Engineer: How does a small helical binder grip a surface where exposed hydrophobic side chains lie among charged groups and open backbone? That is the problem at this site on a Hedgehog/Intein (Hint) domain-containing protein from Micromonospora.

The target sequence is: MARMLIVDSFTVPRVGVVITGRPELADIREGDALWLNQGELRHRVSVRAVHHLCARFIDSRVALAGVNTSLVLDGVPEGTELPGLWLSSE

The starting 77-residue minibinder is: MSEEMKEMLKLLKKIKGKLSKKSYKRAEKIVKKMMKQYNGSKKEIKKMFRVTVLKQLLLKYKGDDEILKLMEDVVNN

In silico complex, binder last:
Amino acid sequence: MARMLIVDSFTVPRVGVVITGRPELADIREGDALWLNQGELRHRVSVRAVHHLCARFIDSRVALAGVNTSLVLDGVPEGTELPGLWLSSE
Amino acid sequence: MSEEMKEMLKLLKKIKGKLSKKSYKRAEKIVKKMMKQYNGSKKEIKKMFRVTVLKQLLLKYKGDDEILKLMEDVVNN
């Protein structure tokens, strides 16, 4: 079961919300549906794209557990303060 | 620290030829400026990650000026 602490986020015009963190326990894949956990609330988000910070993985669609990676997310509620929140598969 | 800069150069080289010469040179200037100011602090590491993601988005959106402007803003702030 994957989880990921959001360390940084920023919005890119015409692309959307980009977050950065390090997946834990399992890999996160392009196309995955995840829970964005905000206190007691859970929001369903999806991984539109995986963007690697290391040249070795630049073409991979998988955010590897233990490796800093950026995700483009769909479904994030407008105005959400993302740094410090957790993504989880369950 | 120097490993992070090596990765930035590797990523920059991988996009050479995939963008117009104008867009590549602009992106190259931005990356070189970031490398010159890089000091390993949390603030500079965050900038490096943001620029790295934005470079990949440049490939997807083929040198979009708005993305290039955002890259400049990240490095300059």
């Amino acid at each position: 079961m994957a989880r990921m602490l959001i360390v940084d986020s920023f919005t890119v015009p015409r692309v959307g919300v980009v977050i950065t963190g390090r997946p834990e326990l399992a890999d996160i894949r392009e196309g995955d549906a995840l829970w964005l956990n905000q206190g007691e609330l859970r929001h369903r988000v999806s991984v539109r794209a995986v963007h690697h910070l290391c040249a070795r993985f630049i073409d991979s669609r998988v955010a590897l557990a233990g490796v800093n990676t950026s995700l483009v997310l769909d479904g994030v509620p407008e105005g959400t303060e993302l740094p410090g929140l957790w993504l989880s598969s369950e | 620290m120097s490993e992070e800069m090596k990765e930035m150069l590797k990523l920059l080289k991988k996009i050479k030829g995939k963008l117009s010469k104008k867009s590549y040179k602009r992106a190259e200037k931005i990356v070189k400026k970031m490398m010159k100011q890089y000091n390993g602090s949390k603030k500079e590491i965050k900038k490096m990650f943001r620029v790295t993601v934005l470079k990949q988005l440049l490939l997807k959106y083929k040198g979009d000026d708005e993305i290039l402007k955002l890259m400049e803003d990240v490095v300059n702030n």

Analyst: It has to cover the greasy parts while giving the polar groups partners. All structures and binding changes here are computed predictions, not observations.

Engineer: Binder K60, in helix 3, has no lasting target contact. Is K60Y an improvement?

Analyst: No, it is a large predicted regression from the start. The variant has no reliable placement on the target, and the contacts don't explain why.

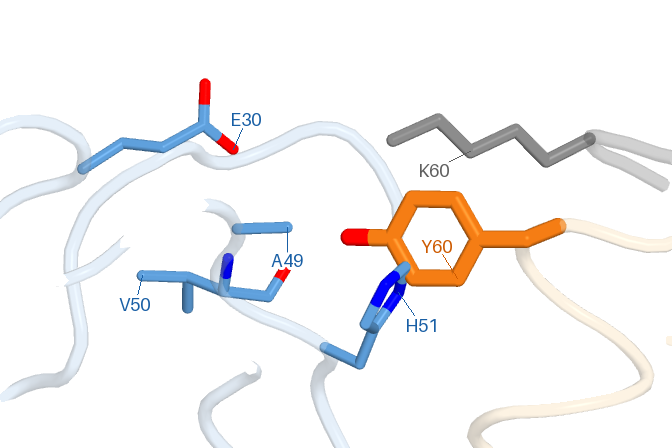
K60Y is overlaid on the earlier pose, with the old side chain gray, the new one orange, and target E30, A49, V50 and H51 blue. Each close-up shows one of several predicted models, with close polar atoms joined by dashes; the description keeps to bonds found in a majority of the models.

Engineer: Binder R50, in helix 3, forms a salt bridge with target D8, hydrogen-bonds to the S9 backbone and rests on F10. Does R50K help, or is it a liability?

Analyst: It's a serious predicted liability, leaving no trustworthy pose. Lysine keeps the charge, so arginine's flat, branched end probably matters for reaching several partners at once.

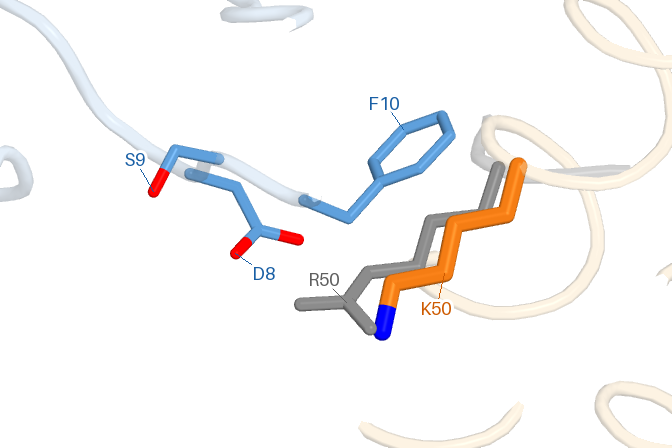
R50K is shown with target D8, S9 and F10.

Engineer: Tell me whether K60E, reversing the charge at that noncontacting binder position, improves affinity.

Analyst: No, predicted affinity drops sharply, and the binding mode is uncertain. Both tyrosine and glutamate fare badly, so lysine may contribute through longer-range electrostatics.

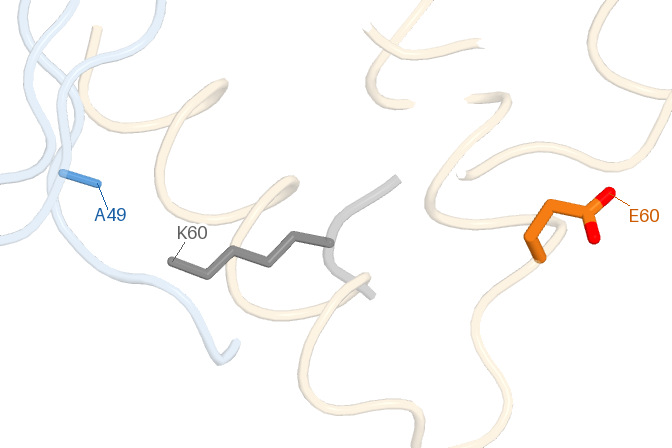
K60E is overlaid on the earlier pose beside target A49.

Engineer: Binder K14, in helix 1, grazes target A55 and I58. Does K14E tighten or loosen the complex?

Analyst: It greatly loosens the modelled complex. The glutamate finds no steady partner, binder L11 leaves target I58, and binder E4 meets target C54, suggesting that helix 1 shifts.

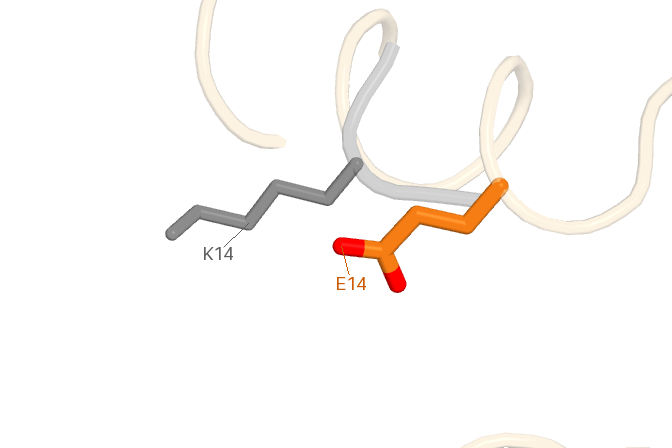
K14E is shown with the old binder laid onto the new pose.

Engineer: Binder T52, in helix 3, lies against target L53. Is T52I an improvement?

Analyst: Yes, a predicted improvement, and it becomes the running best. Isoleucine keeps that contact, although binder V53 loses target F10. An entirely nonpolar side chain probably suits the target's leucine better than one bearing a hydroxyl.

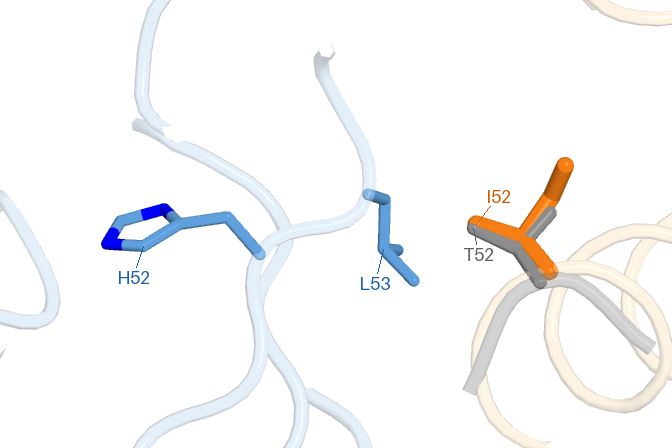
T52I is shown with target H52 and L53.

Engineer: With T52I carried forward, R50S shortens the binder residue that engages target D8, S9 and F10. Help or liability?

Analyst: A major predicted liability, with no dependable pose. Serine presumably cannot span those partners, and like the lysine variant it points to a specific need for arginine.

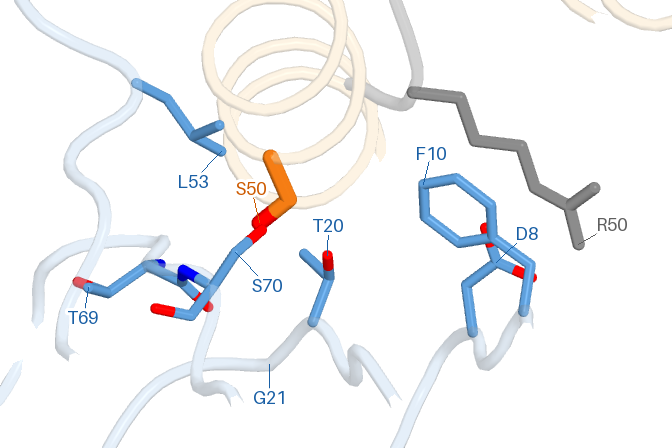
R50S is overlaid on the earlier pose among target D8, F10, T20, G21, L53, T69 and S70.

Engineer: Binder L57, in helix 3, nestles against target V12, V15 and H51. Does L57K raise affinity?

Analyst: No, expected affinity falls far below the running best, and no convincing complex emerges. Burying a charge beside the valines is probably costly.

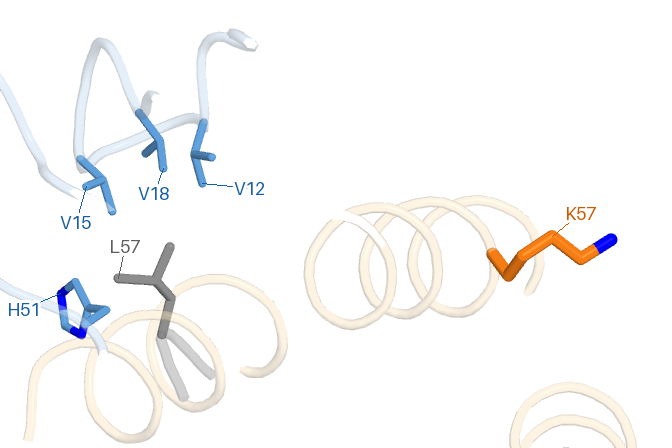
L57K is overlaid on the earlier pose near target V12, V15, V18 and H51.

Engineer: Binder F49, in helix 3, touches target L53 in the running best. Does F49M tighten or loosen the complex?

Analyst: It loosens the modelled complex. Methionine still reaches target L53, while target F10 gains binder V53 and loses binder L70. A rigid ring may cover this surface better than a flexible chain.

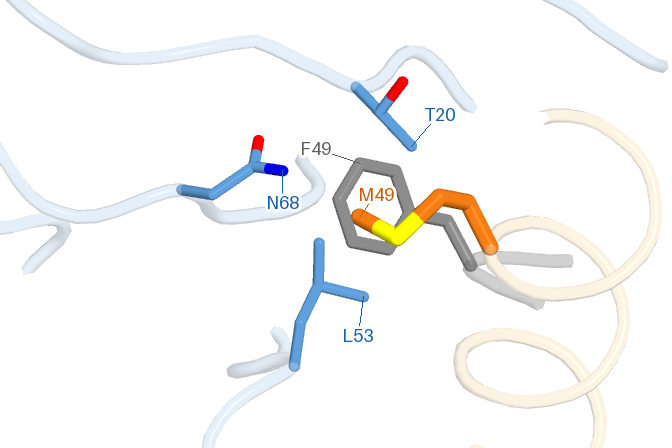
F49M is shown with target T20, L53 and N68.

Engineer: Binder I67, in helix 4, leans on target V12. Is I67L an improvement?

Analyst: No, a large predicted regression, without a reliable pose. The side chains are isomers, so branching probably matters, either against the target or within the binder.

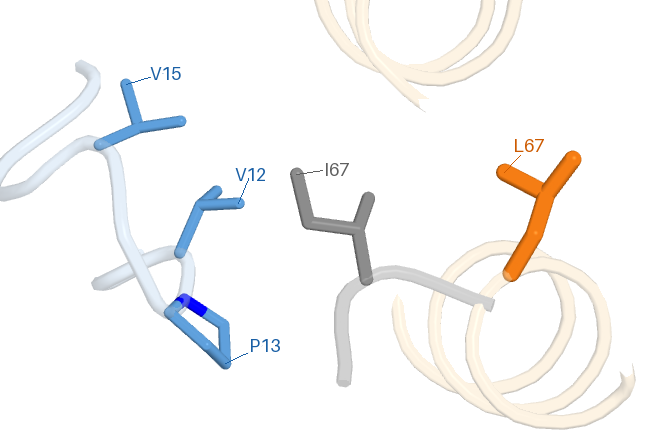
I67L is overlaid on the earlier pose beside target V12, P13 and V15.

Engineer: I67V keeps the branching at that contact with target V12 but removes a carbon. Does it help or hurt?

Analyst: It hurts predicted binding badly, again leaving the placement uncertain. Together, these swaps suggest that both isoleucine's shape and its size count.

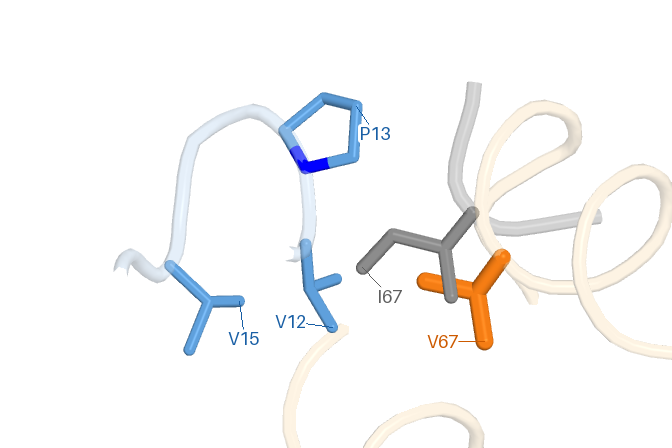
I67V is shown with target V12, P13 and V15.

Engineer: Binder K46, in helix 3, sits against target D8. Tell me whether K46E improves affinity.

Analyst: No, computed affinity drops steeply, and no pose is credible. Repulsion between glutamate and the target's aspartate is a likely cause.

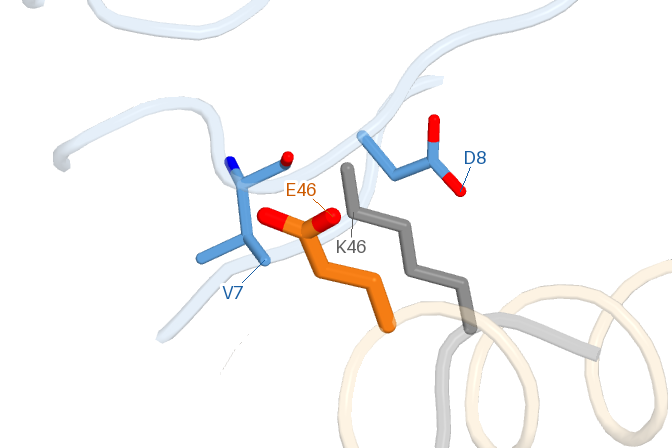
K46E is shown with target V7 and D8.

Engineer: Binder D64, in helix 4, lies against target R14 and forms a salt bridge with it. Does D64H tighten or loosen the complex?

Analyst: The modelled complex is much looser. Histidine holds no steady contact, and binder I67 and L70 lose target V12 and F10, respectively. Binder K46 gains a salt bridge to target D8, and binder K14 and V53 reach target I58 and F10, but this apparently cannot offset the weaker hold of helix 4.

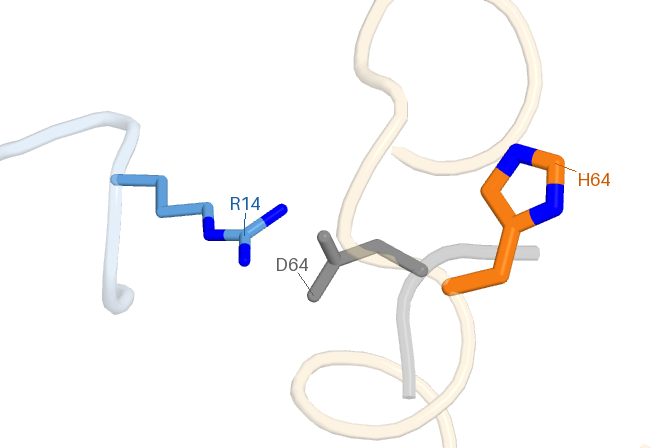
D64H is shown with target R14.

Engineer: Binder L70, in helix 4, covers target F10 and V12. Is L70A an improvement?

Analyst: No, a large predicted regression, with the binding mode unresolved. Alanine is probably too short to cover that hydrophobic patch.

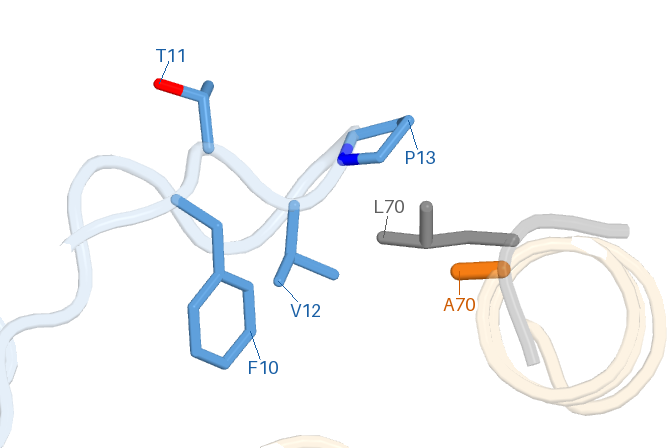
L70A is shown with target F10, T11, V12 and P13.

Engineer: Binder Q56, in helix 3, touches target I58 in the running best; in the start it hydrogen-bonds to target H51 and the H52 backbone. Is Q56I a help or a liability?

Analyst: A severe predicted liability, lacking a dependable pose. Isoleucine's side chain cannot hydrogen-bond, which may matter, though those bonds don't appear in every model with glutamine.

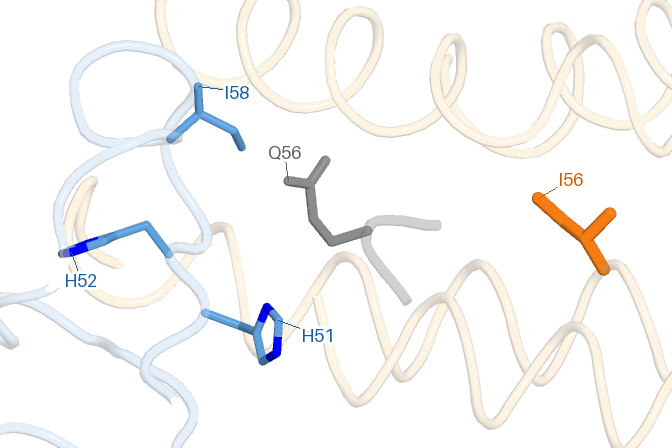
Q56I is overlaid on the earlier pose near target H51, H52 and I58.

Engineer: K46I makes the binder residue beside target D8 nonpolar. Does affinity improve?

Analyst: Yes, predicted affinity improves, making K46I/T52I the running best. Isoleucine still touches target D8, so positive charge seems dispensable here. It may pack with less loss of flexibility than lysine while avoiding glutamate's repulsion.

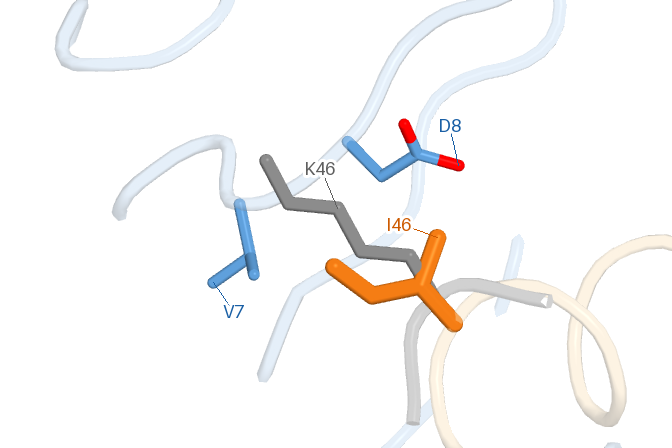
K46I is shown with target V7 and D8.

Engineer: Binder K55, in helix 3, has no persistent target contact. Does K55M tighten or loosen the complex?

Analyst: It greatly tightens the modelled complex and joins the running best. Methionine has no steady target partner either. Elsewhere, binder E7 gains a hydrogen bond to the target A55 backbone and binder V53 regains target F10, while binder L11, Y61 and I67 lose target A55, R14 and V12, respectively. Better packing within the binder is possible, but the contacts don't settle the cause.

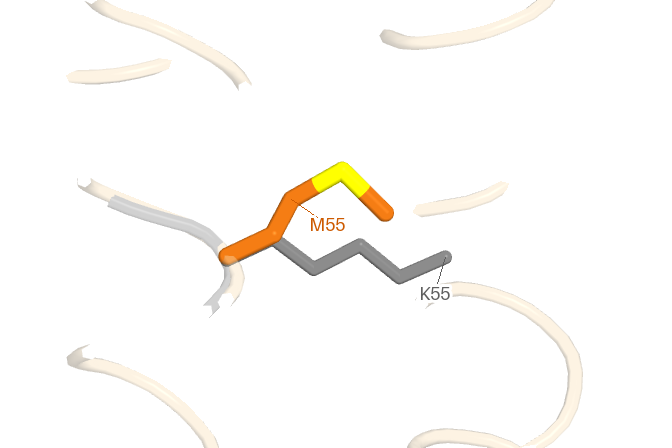
K55M is shown with no target residue near enough to draw.

Engineer: Which design ranks highest overall?

Analyst: K46I/T52I/K55M, predicted to bind far better than the start, with a confidently modelled interface.

Its sequence is: MSEEMKEMLKLLKKIKGKLSKKSYKRAEKIVKKMMKQYNGSKKEIIKMFRVIVLMQLLLKYKGDDEILKLMEDVVNN

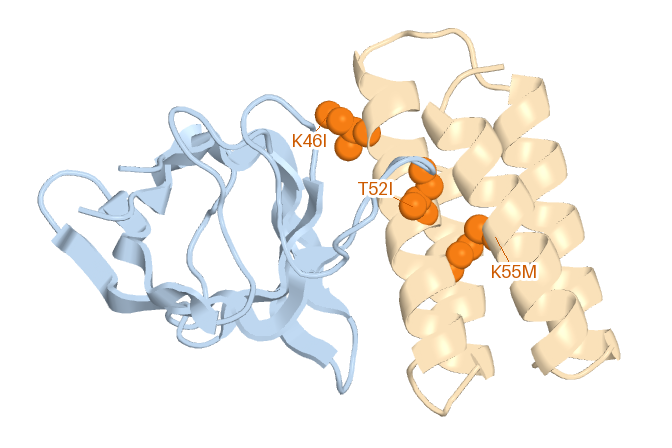
The whole complex shows the target in pale blue and the binder in pale orange, with the K46I/T52I/K55M side chains as orange spheres.

Engineer: What does this target want from a binder?

Analyst: The predictions favor a largely hydrophobic helix 3 with well-placed polar anchors. Binder F49 and I52 cover target L53, binder V53 and L54 cover target F10, and binder L57 meets target V12, V15 and H51. The anchors are arginine at binder position 50, for target D8 and the S9 backbone, and glutamine at 56, for target H51 and the H52 backbone.

They also favor acidic binder residues near target R14, leucine at 70, isoleucine at 46 and 67, methionine at 55, and lysine at 14 and 60. Several of these make no steady target contact in the best design, so contacts alone are an incomplete guide.

On the binder, the predictions argue against acid at 14, 46 or 60, lysine at 57, losing the aspartate at 64, and trimming hydrophobic side chains. Even conservative swaps at 49, 50 and 67 cost predicted binding.